Side-chain substitutions in a nanobody designed against an endonuclease

The target was an endonuclease from Thermococcaceae, with the sequence: MKVKTLTRELVTLATDLGLEAVPEYRTGDGTRIDVAVLKDGEKLLAIELENSYKWIRQRIVYNIVKASRAGFPELWIVYPFQAPSLGWIEEYAEELDVSISILKPEELKRALACF

The starting nanobody, numbered sequentially along its chain, was: QVQLVESGGGPVEAGGSLRLSCAASGRLPAGAPMAWFRQAPGKEREFLSVLDPVGDSTSIADSVKGRFTMSRDPAKITVYLQMNGLKPEDTAVYYCAAARGWISGRGYGEEDFYDWGQGTQVTVSS

Predicted starting complex, target first:
Amino acid sequence: MKVKTLTRELVTLATDLGLEAVPEYRTGDGTRIDVAVLKDGEKLLAIELENSYKWIRQRIVYNIVKASRAGFPELWIVYPFQAPSLGWIEEYAEELDVSISILKPEELKRALACF
Amino acid sequence: QVQLVESGGGPVEAGGSLRLSCAASGRLPAGAPMAWFRQAPGKEREFLSVLDPVGDSTSIADSVKGRFTMSRDPAKITVYLQMNGLKPEDTAVYYCAAARGWISGRGYGEEDFYDWGQGTQVTVSS
């Protein structure tokens, strides 16, 4: 997955849709979201680009907490490998008021265009 | 929480058409798949179609293939079921449902949908 290229394409596409995409978004508690999507100051979507299969379930849990604490209601994990089974993790995301999706990189632009 | 409300049902003559709508009374996640199901009297609930975040149907039931089309209006976060060539066997309560998010490569069954509408009756007469 070409993270820099995909990030530039996301910013361009979001702008064309009337959205603001902020790469390397700094949260209030000192963490960083790969790409945050906003509209008129409203936090809409956190996007995390996960280019490694190692510890993916643990990293997804961390990303759910990060999105929740930063006030994002929706989280997309962009992941080039076969999506892991989430099990209790989906229920945990719901408890934290975060809707989670896992997309392949090639699906991301089309999914955002339908946003 | 989110509530889904179906509309557009009613009586229709065989060969006729109806367009069902499903609107959310709250905010749905943009990545949440949406689906149509139906349940005829005395039968199990039947999956009809699902629309993933990219607007593509991932499957459609053989019994309605070529006659029913699912679509979405992203501006209103509304999904539709266009039903053409209706037959008496299409008589059922039609349900709209939403999943909590999209997992690429995962198939969807009834158990994956957590938010359901109360249904709209479609009655097809001879």
């Amino acid at each position: 997955m070409k993270v820099k290229t995909l990030t530039r394409e996301l910013v361009t596409l979001a702008t064309d849709l009337g959205l603001e995409a902020v790469p390397e978004y700094r949260t209030g508690d000192g963490t960083r979201i790969d790409v945050a999507v906003l509209k008129d100051g409203e936090k809409l979507l956190a996007i995390e680009l996960e280019n490694s299969y190692k510890w993916i379930r643990q990293r997804i849990v961390y990303n759910i907490v990060k999105a929740s604490r930063a006030g994002f209601p929706e989280l997309w994990i962009v992941y080039p490998f076969q999506a892991p089974s989430l099990g209790w993790i989906e229920e945990y995301a719901e408890e934290l008021d975060v809707s989670i999706s896992i997309l392949k990189p090639e699906e991301l632009k089309r999914a955002l265009a339908c946003f | 929480q989110v509530q889904l409300v179906e509309s557009g049902g009613g009586p229709v003559e065989a060969g006729g058409s109806l367009r069902l709508s499903c609107a959310a009374s709250g905010r749905l996640p943009a990545g949440a798949p949406m689906a149509w199901f139906r349940q005829a009297p005395g039968k199990e609930r039947e999956f009809l179609s699902v629309l993933d975040p990219v607007g593509d149907s991932t499957s459609i039931a053989d019994s309605v293939k070529g006659r029913f089309t699912m679509s979405r209006d992203p501006a209103k976060i509304t999904v539709y079921l266009q039903m053409n060539g209706l037959k008496p066997e299409d008589t059922a309560v039609y349900y709209c449902a939403a999943a909590r998010g999209w997992i690429s490569g995962r198939g969807y069954g009834e158990e994956d949908f957590y938010d359901w509408g109360q249904g709209t009756q479609v009655t097809v007469s001879s």

All structures and changes in binding described here were predicted computationally, and none was measured in the laboratory.

The first mutant carried S104K, in the binder's CDR3, and was computed to be strongly unfavorable relative to the starting design. The serine had paired its backbone with that of target I102 and hydrogen-bonded to target E107. With lysine, the nanobody could not be placed reliably on the target, so a poor fit of the longer side chain could only be inferred.

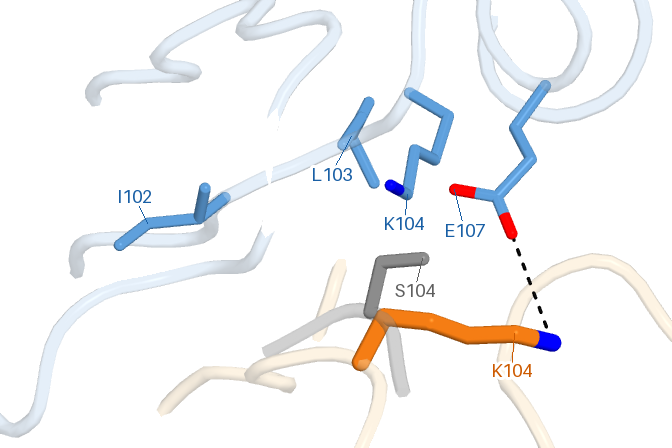
S104K, with the old side chain in gray, the new one in orange and target I102, L103, K104 and E107 in blue. Throughout, dashed lines are the polar contacts of just the one model drawn; the text goes by what most predictions agree on, which may be fewer bonds.

P53E/V54T/G101N/W102F, spanning CDR2 and CDR3, was computed to be unfavorable. Binder E53 lay against target A111, and T54 touched target E107 in place of R110 and A111. Binder N101 hydrogen-bonded to target E90 and the backbone of I100, while F102 preserved the tryptophan's contacts. The added hydrogen bonds did not explain the decline, and no single substitution could be blamed.

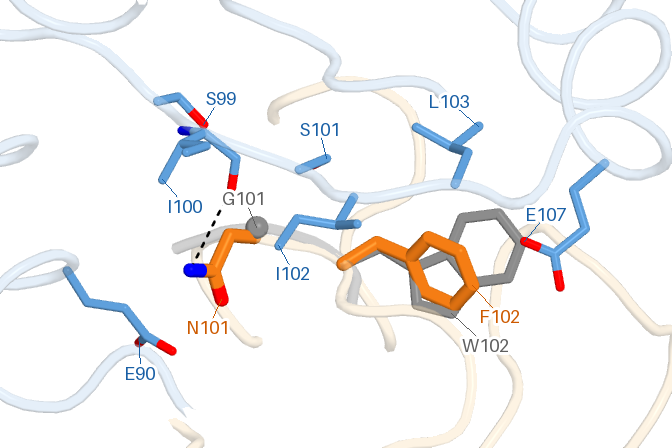
W102F and G101N beside target E90, S99 to L103, and E107.

The CDR3 substitution Y114K was computed to be favorable, and this mutant became the running best. Neither tyrosine nor lysine held a steady contact with the target, so direct contacts did not account for the gain.

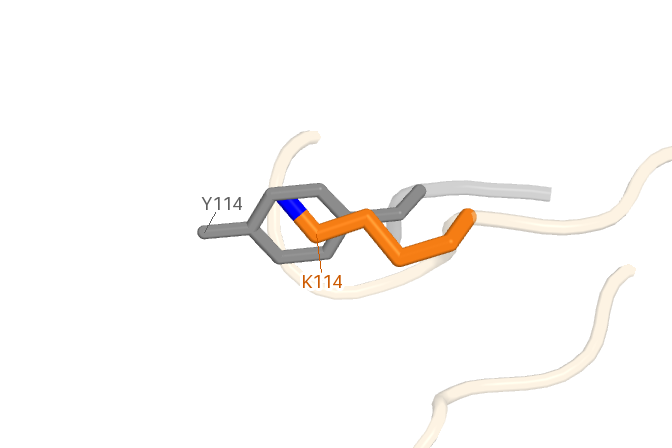
Y114K, with no target residue near enough to be drawn.

P33V, in CDR1, was computed to be favorable and joined Y114K in the running best. Neither side chain engaged the target consistently, and binder R100 lost a backbone hydrogen bond to target S99. The interface again offered no explanation.

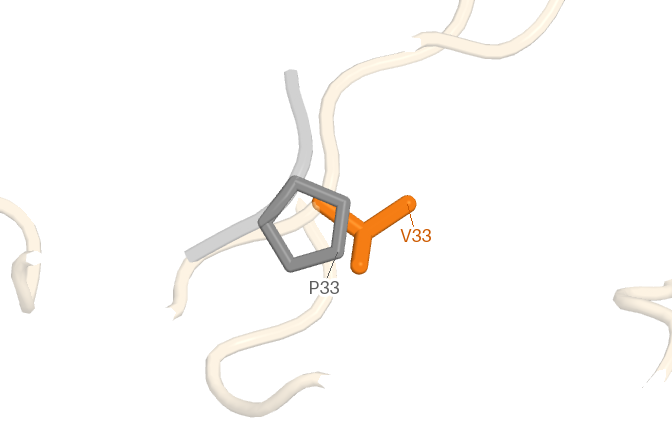
P33V, with no target residue within drawing range.

On this background, S104G was computed to be strongly unfavorable. Glycine kept the backbone pairing with target I102 but lost the hydrogen bond to target E107. Backbone pairing alone therefore seemed insufficient, although the flexibility of glycine may also have loosened the loop.

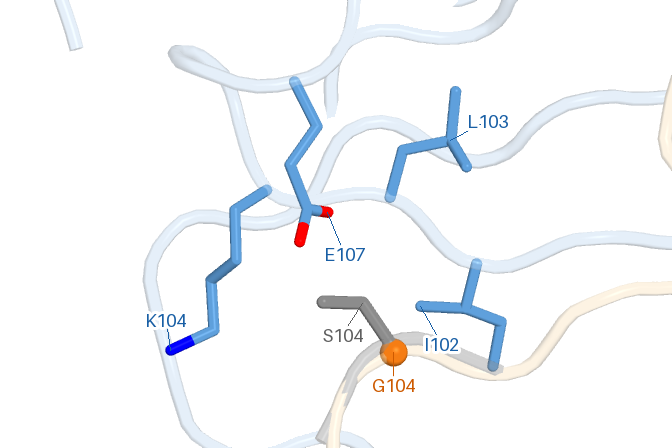
S104G beside target I102, L103, K104 and E107.

At the same position, S104N was computed to be neutral and was not retained. Asparagine preserved both the pairing with target I102 and the bond to E107. It also rested against target K104, and binder I103 gained contact with target E90. Taken with glycine and lysine, this suggested that the site suited a compact polar side chain able to donate a hydrogen bond to the glutamate.

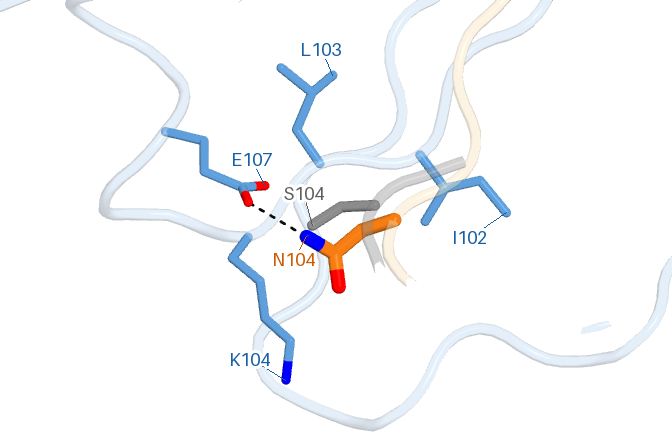
S104N beside target I102, L103, K104 and E107.

G101L, also in CDR3, was computed to be unfavorable. The glycine had only grazed target I100 and S101, whereas leucine packed against target L86, E90 and I100. The neighboring binder residue W102 gained packing but lost its backbone hydrogen bond to target S101. A side chain here may have disturbed the alignment of the loop along the target strand, costing more than the extra packing returned.

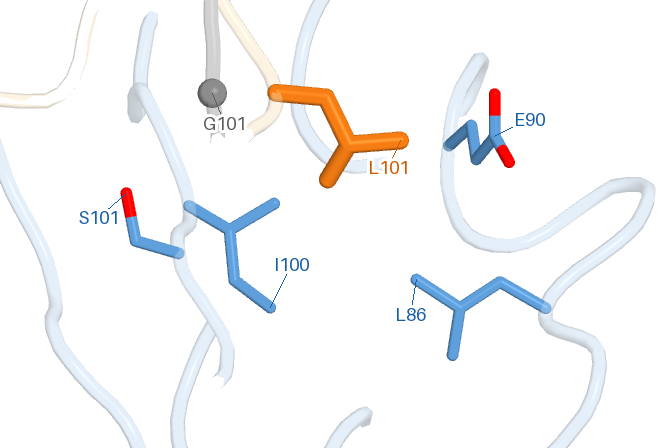
G101L among target L86, E90, I100 and S101.

The combination P29S/P53A/I103F/S104R was computed to be strongly unfavorable. In CDR1, S29 kept little of the proline's packing against target E74 and S99, and in CDR2, position 53 remained marginal. Binder F103 reached target L86, E90 and I100. Binder R104 gave up the bonds to target I102 and E107, bonding instead to the backbone of target Y79 and F81 and lying close to target K104. The lost bonds and the repulsion between positive charges were plausible causes, although the arginine was not tested alone.

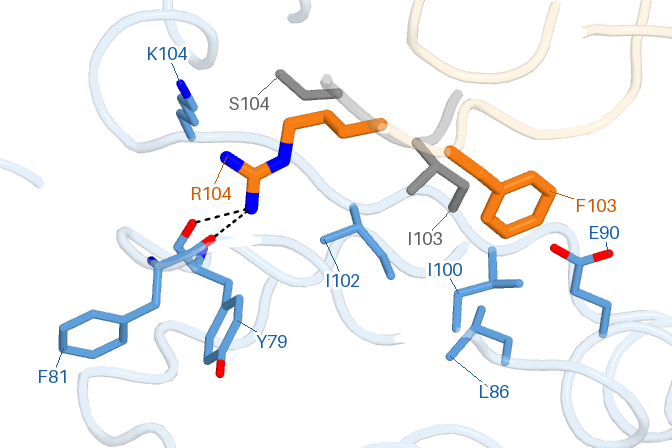
S104R and I103F with target Y79, F81, L86, E90, I100, I102 and K104.

In CDR2, V54S was computed to be neutral, leaving the running best unchanged. Serine still touched target R110 but no longer A111. Meanwhile, the binder's framework residue K76 met target C114, and binder S104 met target L103. The hydrophobic character of the valine thus appeared dispensable.

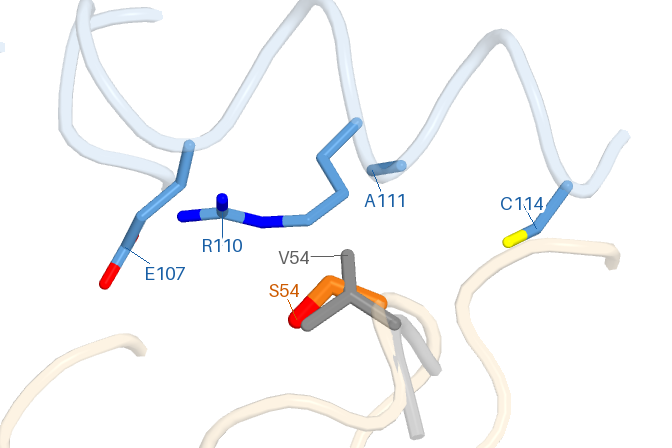
V54S near target E107, R110, A111 and C114.

A30S/W102Y/I103F/R106Y was computed to be unfavorable. Binder S30, in CDR1, kept the alanine's contacts, Y102 gained a hydrogen bond to target E107 but left L103, and binder F103 spread over target L86, E90 and I100 to I102. In CDR3, Y106 made no lasting contact where arginine had formed a salt bridge with target E90. Losing that charge pair may have outweighed the broader aromatic packing.

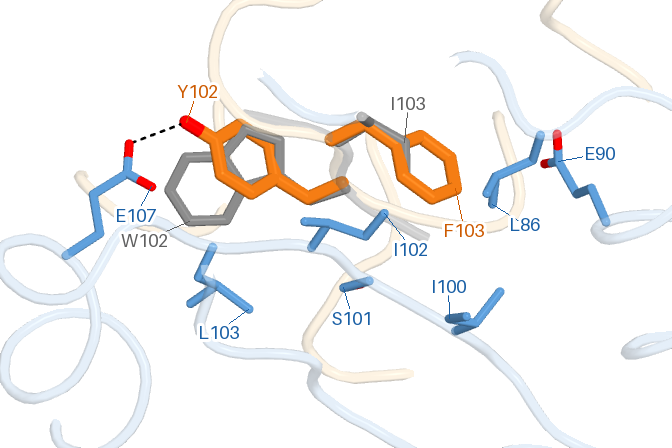
W102Y and I103F with target L86, E90, I100 to L103, and E107.

The mutant P29T/A30L/G31Y/R106N was computed to be unfavorable. Binder A30 and G31 had both hydrogen-bonded through their backbones to target E74, and neither replacement did so. Binder L30 lay against target W76, but T29 and Y31 only brushed the surface, and N106 lost the salt bridge to target E90. Either the CDR1 changes or the missing charge could have been responsible.

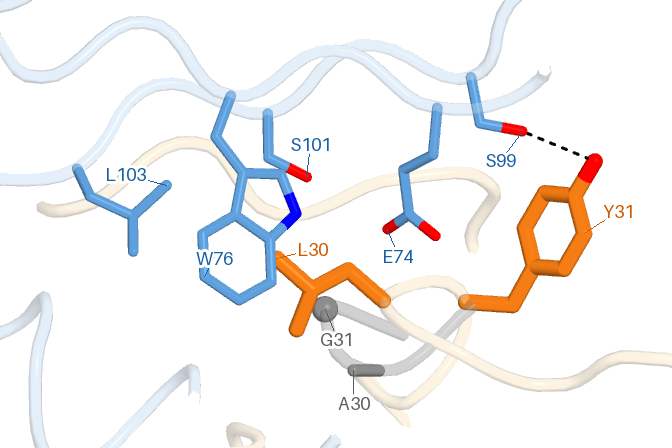
G31Y and A30L near target E74, W76, S99, S101 and L103, with the old binder superimposed on the new pose.

G31A/R100N/I103T/K114S was computed to be neutral and was not carried forward. Binder A31 kept the backbone bond to target E74 and added contact with W76. In CDR3, N100 hydrogen-bonded to target S99, T103 still touched target I102, and S114 lost the lysine's glancing contact with target E94. These positions seemed to tolerate such changes, though gains and losses may have cancelled.

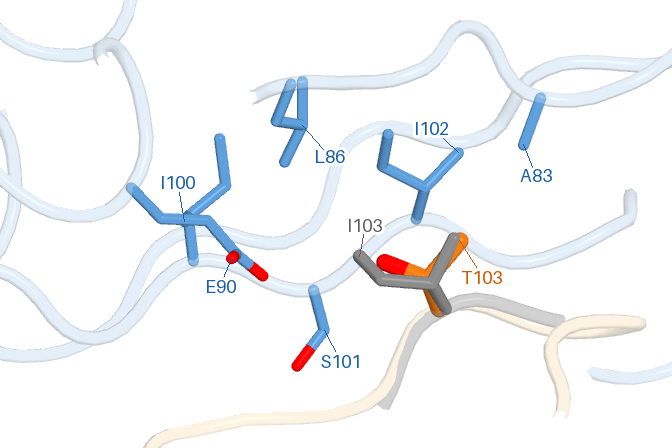
I103T with target A83, L86, E90 and I100 to I102.

For A30S/W102Y/I103M/R106Y, the change was computed to be strongly unfavorable. Binder S30 and Y102 added hydrogen bonds to target E74 and E107, respectively, and M103 packed against target L86 and I102. However, the salt bridge to target E90 disappeared, binder P29 left target E74, and binder V54 left target A111. This mutant differed from A30S/W102Y/I103F/R106Y only at position 103, suggesting that the broad ring of phenylalanine served better than flexible methionine in this background.

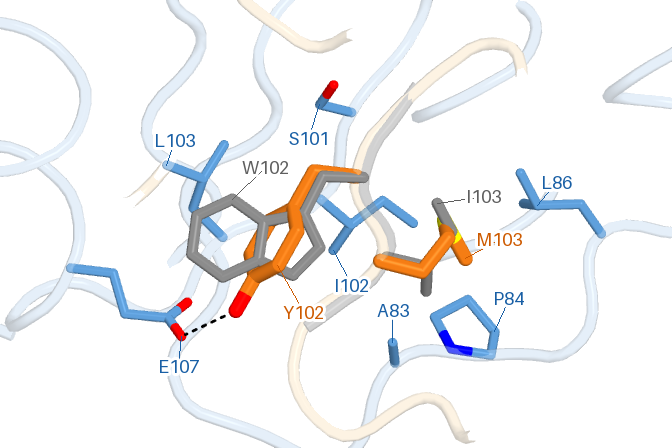
W102Y and I103M with target A83, P84, L86, S101 to L103, and E107.

A30K/G31Y/G101Y/K114Y was computed to be strongly unfavorable. Binder Y31 packed extensively against target W76, A111, C114 and F115, Y101 engaged target E90 and I100, and Y114 scarcely reached the target. Yet binder positions 30 and 31 lost their backbone bonds to target E74, and binder W102 lost its bond to target S101, as it had with G101L. Bulky replacements for the glycines appeared to gain side-chain contact at the expense of backbone hydrogen bonding.

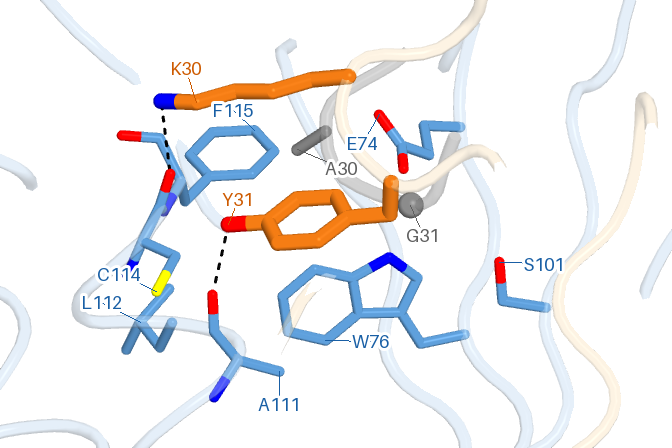
G31Y and A30K with target E74, W76, S101, A111, L112, C114 and F115.

Together, P29S/A30S/W102Y/S104G were computed to be strongly unfavorable. Binder S29 hydrogen-bonded to target E74, but the backbone bonds from positions 30 and 31 were lost. Binder Y102 gained a bond to target E107 while G104 lost one. Since S104G alone had been strongly unfavorable, it could have explained much of this result, and the tyrosine's bond brought no rescue.

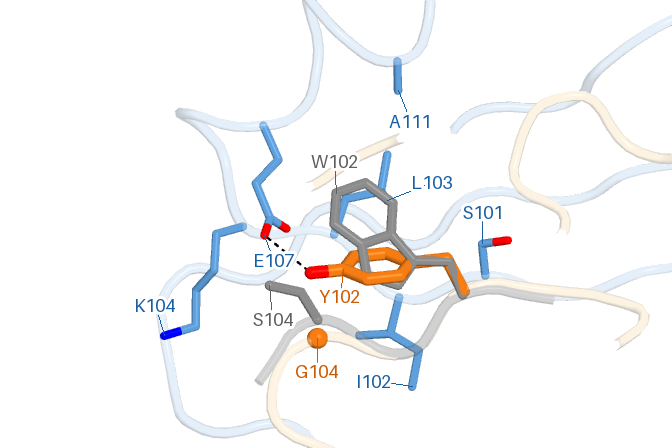
W102Y and S104G beside target S101 to K104, E107 and A111.

M34R/A99R/W102Y/G107N was computed to be favorable and became the running best. In CDR3, where alanine had made no steady contact, R99 formed a salt bridge with target E90, and binder R106 relinquished its own. Binder Y102 kept the tryptophan's contacts and joined S104 in hydrogen-bonding to target E107. Framework K76 bonded to the backbone of target C114, while binder R34 and N107 had no stable partner on the target. The new bonds to the two glutamates were plausible contributors, but none of the substitutions was tested alone.

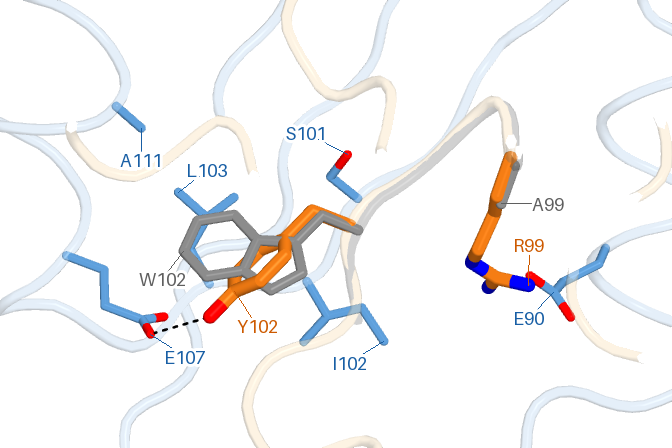
W102Y and A99R with target E90, S101 to L103, E107 and A111.

Against that running best, R99V/Y102W/S104A/K114F was computed to be strongly unfavorable. Binder V99 lost the salt bridge to target E90, although binder R106 resumed it, and F114 lost the bridge that lysine had by then formed with target E94. Binder W102 and A104 kept their backbone pairing with target I102, but neither hydrogen-bonded to E107. The result was consistent with a need for polar side-chain contacts alongside the backbone pairing.

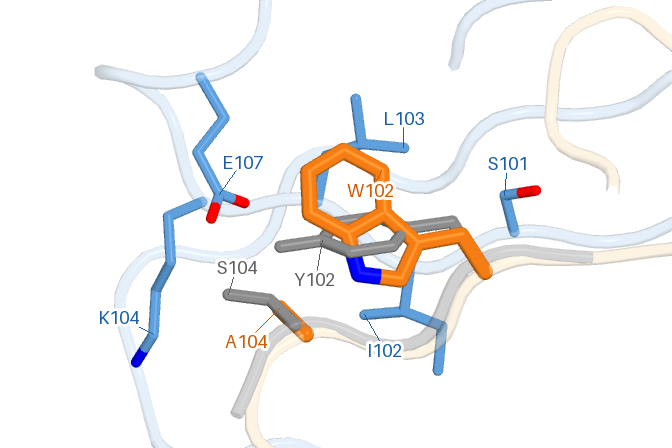
Y102W and S104A beside target S101 to K104 and E107.

The best design overall carried P33V/M34R/A99R/W102Y/G107N/Y114K. It was computed to be strongly favorable relative to the start, with a confidently predicted interface, and its sequence was: QVQLVESGGGPVEAGGSLRLSCAASGRLPAGAVRAWFRQAPGKEREFLSVLDPVGDSTSIADSVKGRFTMSRDPAKITVYLQMNGLKPEDTAVYYCAARRGYISGRNYGEEDFKDWGQGTQVTVSS

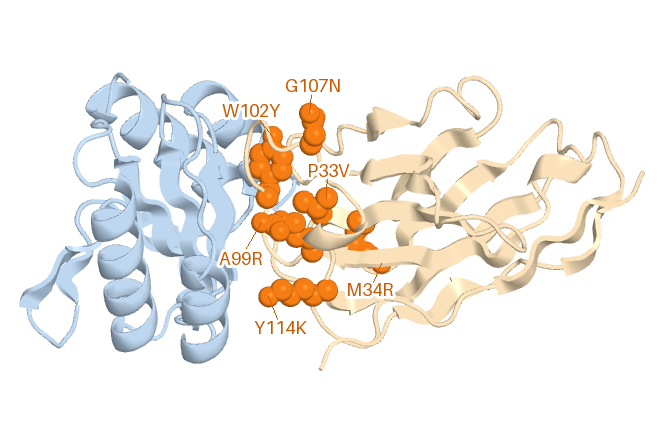
The final complex, with the target in pale blue, the binder in pale orange and the side chains that differ from the start as orange spheres.

Overall, the predictions favored a CDR3 that paired with the target strand at S101 and I102 through the backbones of binder positions 102 and 104. Position 104 called for a small hydrogen-bond donor to target E107, either serine or asparagine. Position 102 was aromatic throughout, and tyrosine added a bond to the same glutamate, though its separate benefit was not established. The favored designs also offered target E90 an arginine, from binder position 99 or 106, and kept the compact P29, A30 and G31 of CDR1 against target E74. Lysine was preferred to tyrosine at binder position 114, and valine to proline at 33, although contacts explained neither gain when it arose.

The predictions argued against long cationic side chains or glycine at binder position 104 and against replacing binder G101. On the weaker evidence of combined substitutions, they also disfavored bulky residues at binder positions 30 and 31 and leaving target E90 without a positive partner. Extra packing did not make up for the loss of the backbone hydrogen bonds to target E74, S101 or I102.